Nanobody substitutions against a Kineococcus cupin

The target is the Cupin 2 conserved barrel domain protein from Kineococcus.

Target sequence: MGTGRARPAQEFAEPAGPWVPAPAPARGVWNRVLGGEGDDAALLQRYEPGGTSGTEVLRHEHWEEVYVLSGALTDLTSGVVATAGTYAFRPPGMPHGPYRSEGGWEALVTTCPAAATTRPAAAD

Starting nanobody, numbered sequentially along the chain: QVQLQESGGGLVQPGGSLRLSCAASGTTLSHDSNGWYRQAPGKERELVASISPYGVLKYAESVEGRFTISRDNVKNTLYLQMNSLKPEDTAMYYCRDKYSKSWGQGTQVTVSS

Modelled complex:
């Protein structure tokens, strides 16, 4: 067995995995894993029309990127509307959302574990 | 204040099963990743299984196919179903909630004939 085998290479293929509902308090939100495991993964996220992440601001201790494929998602804190072709990058712990989509929304989400890196210590 | 209370450990014969529970209060487990870790005597704490906020699972190679992590959002409780237990699984098992950066106090699992 090789130690630390990286995420397997994957060529162009139709996604095979199931759409899995996001846990409460989200409603009408679905995730479909494209590859990876744990916090090192790529997935599709879909909001149905009327879908919501809930009422709380979200935070994750991982690096996260989001590229919007279709529809519109409203950040209920900032009022920003994320539409196709827009992009977000979130460092670990960044507050964001909550979200709602009136007409539906879909995006590619990628995550990477928070590295065991120091914050810029010289910025003291 | 955040509290994570593990339960479900015990003494079991090889080949047996146990189900660990981690009841959380003062935090919402579904906001971030959760995991089960274990520490055997003289060894460092190691990841056993984790579940991401998006439901993406990860297992240590030594337990894959035998253990199943799950989360009940209504009960705010993390579970580890442990099947086909081996003496090598003997350890103190800890619950980790990344959102609150909290650990439980642990529950002992002992597998011996």
């Amino acid at each position: 067995m090789g130690t630390g085998r990286a995420r397997p290479a994957q060529e162009f293929a139709e996604p095979a995995g199931p759409w899995v509902p996001a846990p409460a308090p989200a409603r009408g939100v679905w995730n479909r894993v494209l590859g990876g495991e744990g916090d090192d993964a790529a997935l599709l996220q879909r909001y149905e029309p009327g879908g919501t992440s809930g009422t709380e601001v979200l935070r994750h201790e991982h690096w996260e990127e989001v590229y919007v494929l279709s529809g519109a998602l409203t950040d209920l804190t900032s009022g920003v509307v994320a539409t196709a072709g827009t992009y977000a990058f979130r460092p670990p712990g960044m507050p964001h959302g909550p979200y709602r989509s009136e007409g539906g929304w879909e995006a590619l989400v990628t995550t990477c574990p928070a590295a065991a890196t120091t914050r810029p210590a010289a910025a003291d | 204040q955040v509290q994570l209370q593990e339960s479900g450990g015990g003494l079991v014969q090889p080949g047996g099963s146990l189900r660990l529970s981690c009841a959380a209060s003062g935090t919402t487990l579904s906001h971030d990743s959760n995991g089960w870790y274990r520490q055997a005597p003289g060894k460092e704490r190691e990841l056993v299984a984790s579940i991401s906020p998006y439901g993406v699972l990860k297992y240590a190679e030594s337990v894959e196919g035998r253990f199943t992590i799950s989360r009940d959002n209504v009960k705010n409780t993390l579970y580890l179903q442990m099947n086909s237990l081996k003496p090598e699984d003997t350890a103190m098992y800890y619950c980790r909630d990344k959102y609150s950066k909290s650990w439980g106090q642990g529950t002992q699992v002992t597998v011996s004939s």

All structures and outcomes here are computational predictions, presumably reasonable guesses rather than measured results.

Problem: How does the starting nanobody respond to D32G/S33E/P53H, which spans CDR1 and CDR2?

Solution: The calculation disfavors this variant. Binder D32 loses its hold on target H60 and the E61 backbone, and binder H31 loses its hydrogen bonds. Binder S33, which hydrogen-bonded to target D39, becomes a glutamate that probably repels it. Binder H53 lies against target H60 and H62, as proline did. No substitution can be blamed individually.

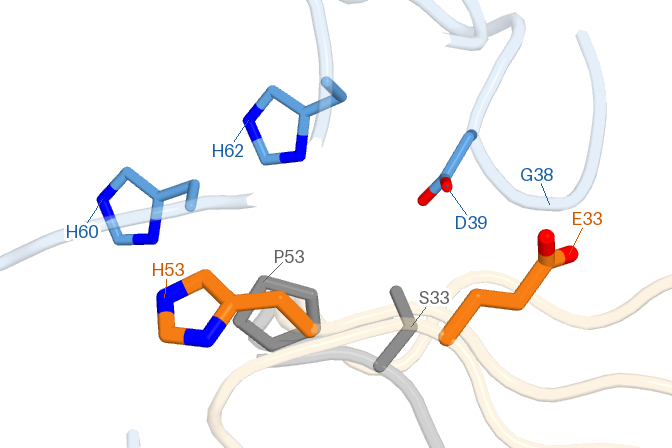
P53H and S33E near target D39, H60 and H62, with old side chains gray, new ones orange and target residues blue. The close-ups each come from a single predicted structure, whose polar contacts are dashed; the text goes by what most predictions agree on, which may be fewer bonds.

Problem: What does S50N do in CDR2?

Solution: It is predicted to destabilize the complex. Binder S50 only grazes target G38, and asparagine brushes G38 and D39 without forming a hydrogen bond. Such faint contacts do not explain the loss.

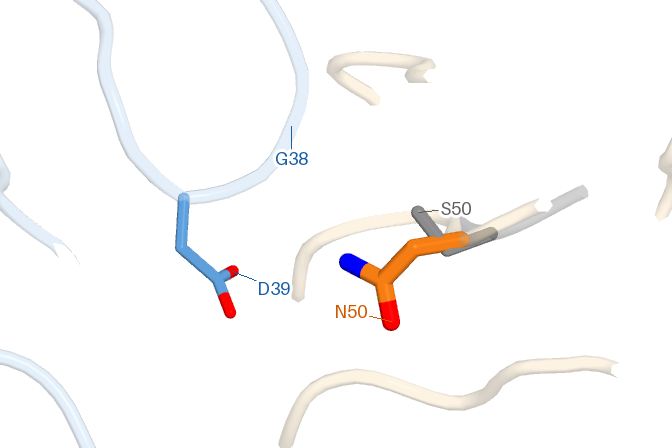
S50N beside target G38 and D39.

Problem: What follows from S50T/V56Q/L57I, all in CDR2?

Solution: The variant is strongly disfavored, and the model cannot place it reliably on the target. In the parent sequence, binder V56 nestles among target V33, E37, G38 and A41, while binder L57 makes a backbone hydrogen bond with G38. Polar glutamine may suit this partly hydrophobic site poorly, though it is not tested alone.

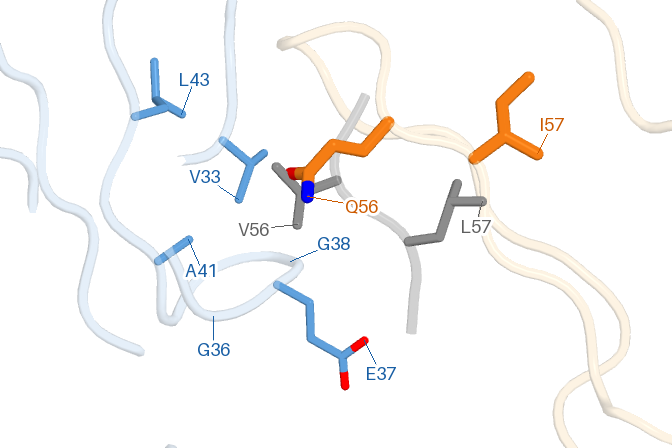
V56Q and L57I with target V33, E37, G38 and A41.

Problem: How does V56I fare by itself?

Solution: It is expected to be a weaker binder. The larger side chain touches the same target residues as valine. Elsewhere, binder N73 gains a hydrogen bond to the target A24 backbone, but binder D32 comes close to target E61. That meeting of negative charges may contribute to the loss.

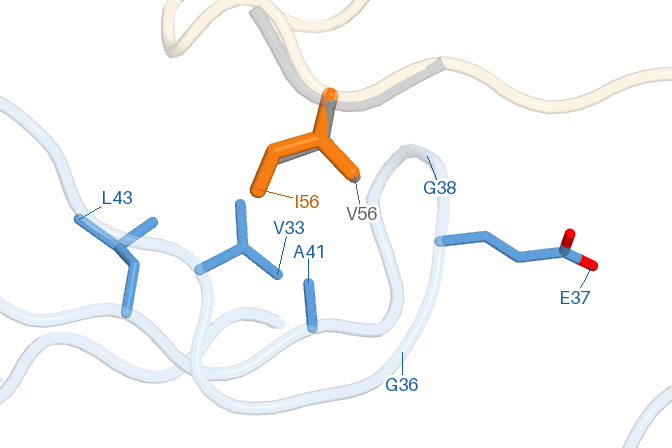
V56I among target V33, E37, G38 and A41.

Problem: What is the effect of H31K in CDR1?

Solution: H31K is predicted to stabilize the complex and joins the parent sequence. Binder H31 hydrogen-bonded to target E56 and, through the backbone, to H60. Lysine instead forms a salt bridge with E56. Histidine is mostly neutral at physiological pH, so a full positive charge plausibly suits this glutamate better, even though binder Y54 loses touch with target V109.

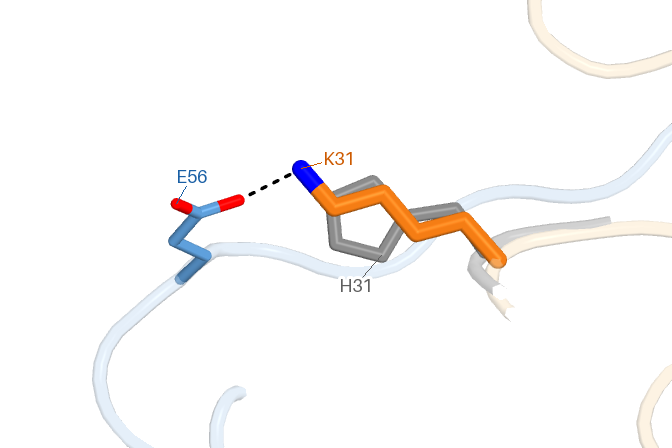
H31K next to target E56.

Problem: With K31 in place, what does the neighboring S30R do?

Solution: The calculation is essentially indifferent, so binder S30 stays. The serine rests on target P23, whereas arginine lies on P25, hydrogen-bonds to the A24 backbone and forms a salt bridge with E56. Binder K31 already pairs with that glutamate, which may be why the extra charge adds little.

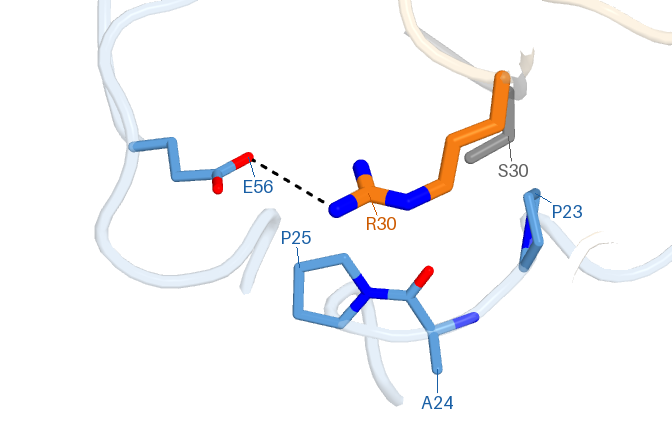
S30R with target P23, A24, P25 and E56.

Problem: How does arginine fare in CDR2, as S50R?

Solution: A much weaker binder is expected. Where serine skimmed target G38, arginine hydrogen-bonds to the backbone of D124, the last residue of the target chain. Chain ends are often mobile, so this bond may be worth little. Together with S50N, the result suggests that position 50 prefers a small residue, although the contacts show no clear cause.

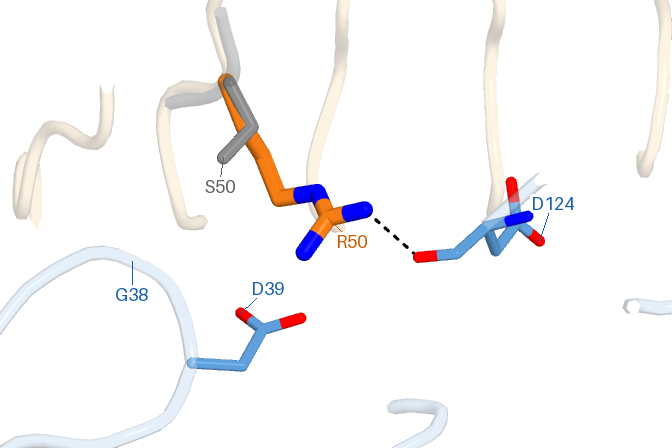
S50R with target G38, D39 and D124.

Problem: What happens when P53Y/V56I/K98G alters CDR2 and CDR3 together?

Solution: The calculation favors this variant, which becomes the parent sequence. Binder Y53 lies against target H60, where proline touched H62, and binder I56 keeps the contacts of valine. Binder K98 gives up its salt bridge with target D39, and the glycine scarcely reaches E61. Meanwhile, binder S52 settles against target G38 and D39, and binder Y54 regains target V109.

An aromatic ring is a plausible partner for histidine, and removing lysine may let CDR2 sit closer. The credit belongs to the combination, however, since V56I alone was disfavored in the starting sequence.

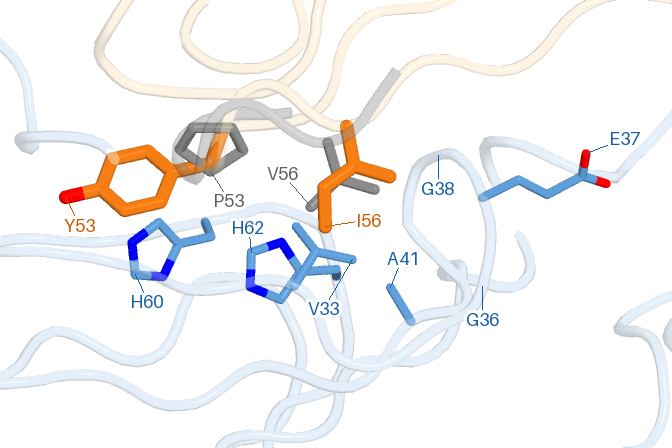
V56I and P53Y with target V33, G38, A41, H60 and H62.

Problem: What comes of Y53P/G98K/Y99L, which restores two earlier residues and changes another in CDR3?

Solution: It is predicted to destabilize the complex greatly. Binder P53 trades target H60 for H62, and binder K98 recovers its salt bridge with target D39. Binder L99 still touches target R59 but lacks the backbone hydrogen bond seen with tyrosine. Binder S52 also leaves target G38 and D39, and binder R96 loses its salt bridge with target E61. These losses may outweigh the recovered bridge, but cannot be assigned to one substitution.

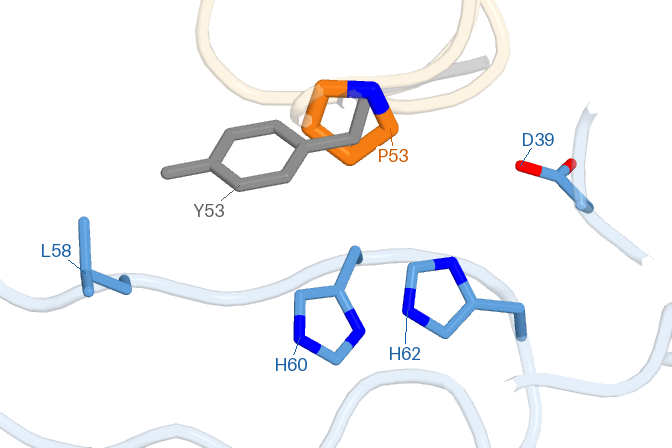
Y53P with target D39, L58, H60 and H62.

Problem: What does L57I do on its own?

Solution: Predicted binding is about the same, and binder L57 is kept. Both residues hydrogen-bond to target G38 through the backbone, which probably makes the side chain less important.

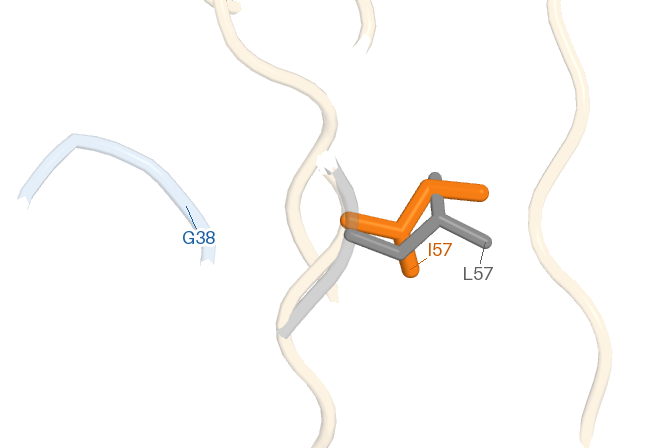
L57I beside target G38.

Problem: How does the calculation treat G55V/L57P/Y99R?

Solution: It disfavors the variant. Binder position 55 has no lasting target contact either way, and binder P57 preserves the backbone bond with target G38, though binder I56 slips off target A41. Binder R99 loses the backbone bond to target R59 and sets a positive charge beside it. Repulsion is a plausible cause, but the CDR2 substitutions may also contribute.

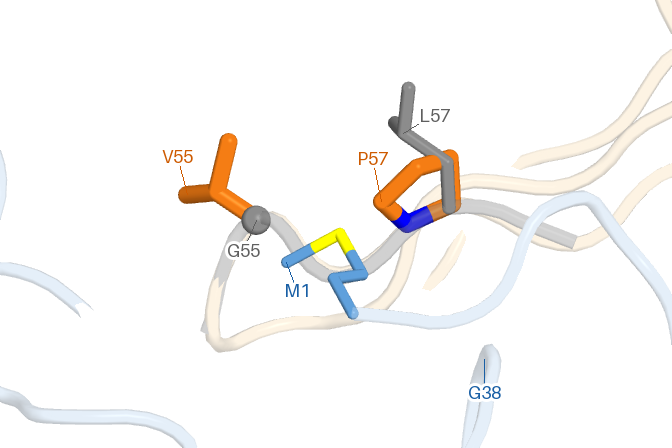
L57P and G55V with target M1 and G38.

Problem: What is the result of S52F in CDR2?

Solution: This variant is expected to bind far more weakly, and no dependable binding pose emerges. Binder S52 fits against target G38 and D39, where a phenyl ring probably has too little room.

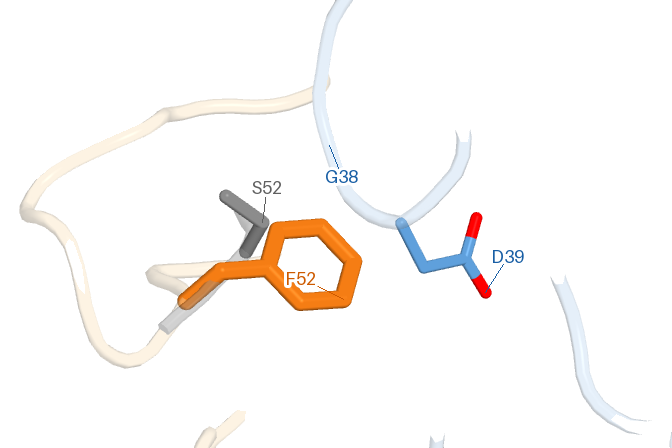
S52F near target G38 and D39.

Problem: What does Y99T do in CDR3?

Solution: The substitution is predicted to destabilize the complex. Binder Y99 leans on target R59 and makes a backbone hydrogen bond to it, whereas threonine keeps no lasting contact. A broad aromatic ring likely offers arginine a surface that the short side chain cannot.

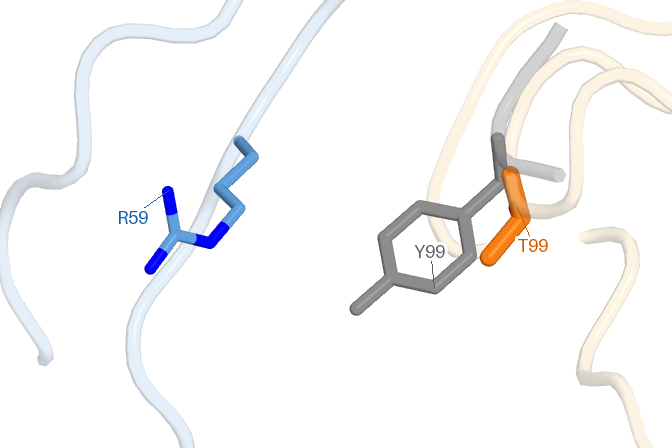
Y99T beside target R59.

Problem: How does a polar ring fare at position 52, as S52H?

Solution: It is strongly disfavored by the calculation. Histidine still touches target G38 and D39, but binder S33 loses its hydrogen bond to D39 and binder I56 loses target A41. As with phenylalanine, bulk is the likely problem, here seemingly displacing neighboring contacts.

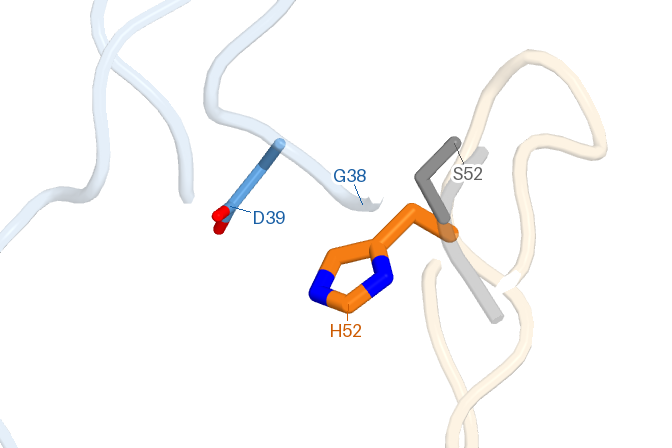
S52H against target G38 and D39.

Problem: And what if S52G removes that side chain?

Solution: The prediction hardly changes, so binder S52 remains. Glycine only brushes target G38 and D39. Binder Y53 gains a backbone hydrogen bond to target D39 and binder Y37 bonds to the target T117 backbone, while binder Y54, I56 and Y99 give up some contact. Small size appears to matter more here than the serine hydroxyl.

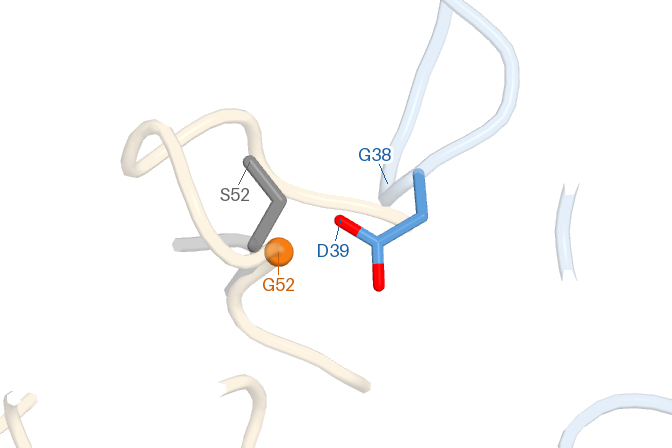
S52G near target G38 and D39.

Problem: What is the effect of R96Y in CDR3?

Solution: A weaker binder is expected. Binder R96 forms a salt bridge with target E61 and rests on T117. Neutral tyrosine cannot make that bridge and hardly reaches T117, which probably accounts for the loss.

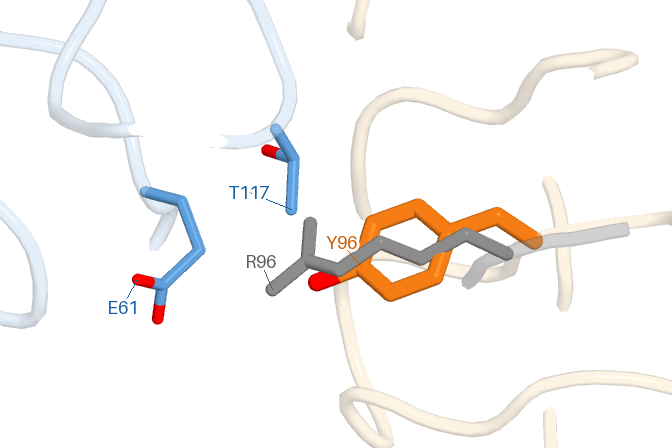
R96Y with target E61 and T117.

The best design overall is H31K/P53Y/V56I/K98G. It is expected to be a much stronger binder than the starting nanobody, and its interface is modelled with confidence.

Final sequence: QVQLQESGGGLVQPGGSLRLSCAASGTTLSKDSNGWYRQAPGKERELVASISYYGILKYAESVEGRFTISRDNVKNTLYLQMNSLKPEDTAMYYCRDGYSKSWGQGTQVTVSS

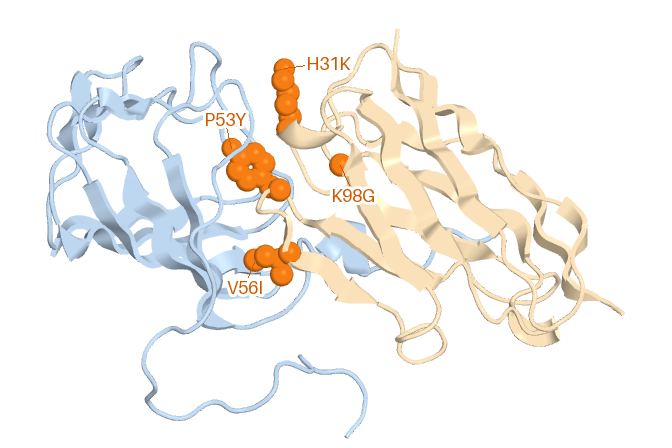
The whole final complex, with the target pale blue, the binder pale orange and the side chains that differ from the start as orange spheres.

Against this target, the predictions favor positive side chains facing its glutamates: binder K31 for target E56 and binder R96 for target E61. They also favor binder Y99 against target R59 and, as a set, binder Y53 against target H60, binder I56 by target V33 and A41, and glycine at binder position 98. Binder Y54 lies among target N31, L43, V109 and T111 and hydrogen-bonds to E64. It looks central, but is never substituted, so its preferences are untested.

The target loop from E37 to D39 appears to want a close fit. The predictions favor serine at binder position 50 and serine or glycine at 52, while position 57 bonds through its backbone and accepts leucine or isoleucine. They argue against enlarging 50 or 52 and, less certainly, against placing an acid at binder 33 near target D39, a polar residue at binder 56, or a positive charge at binder 99 beside target R59.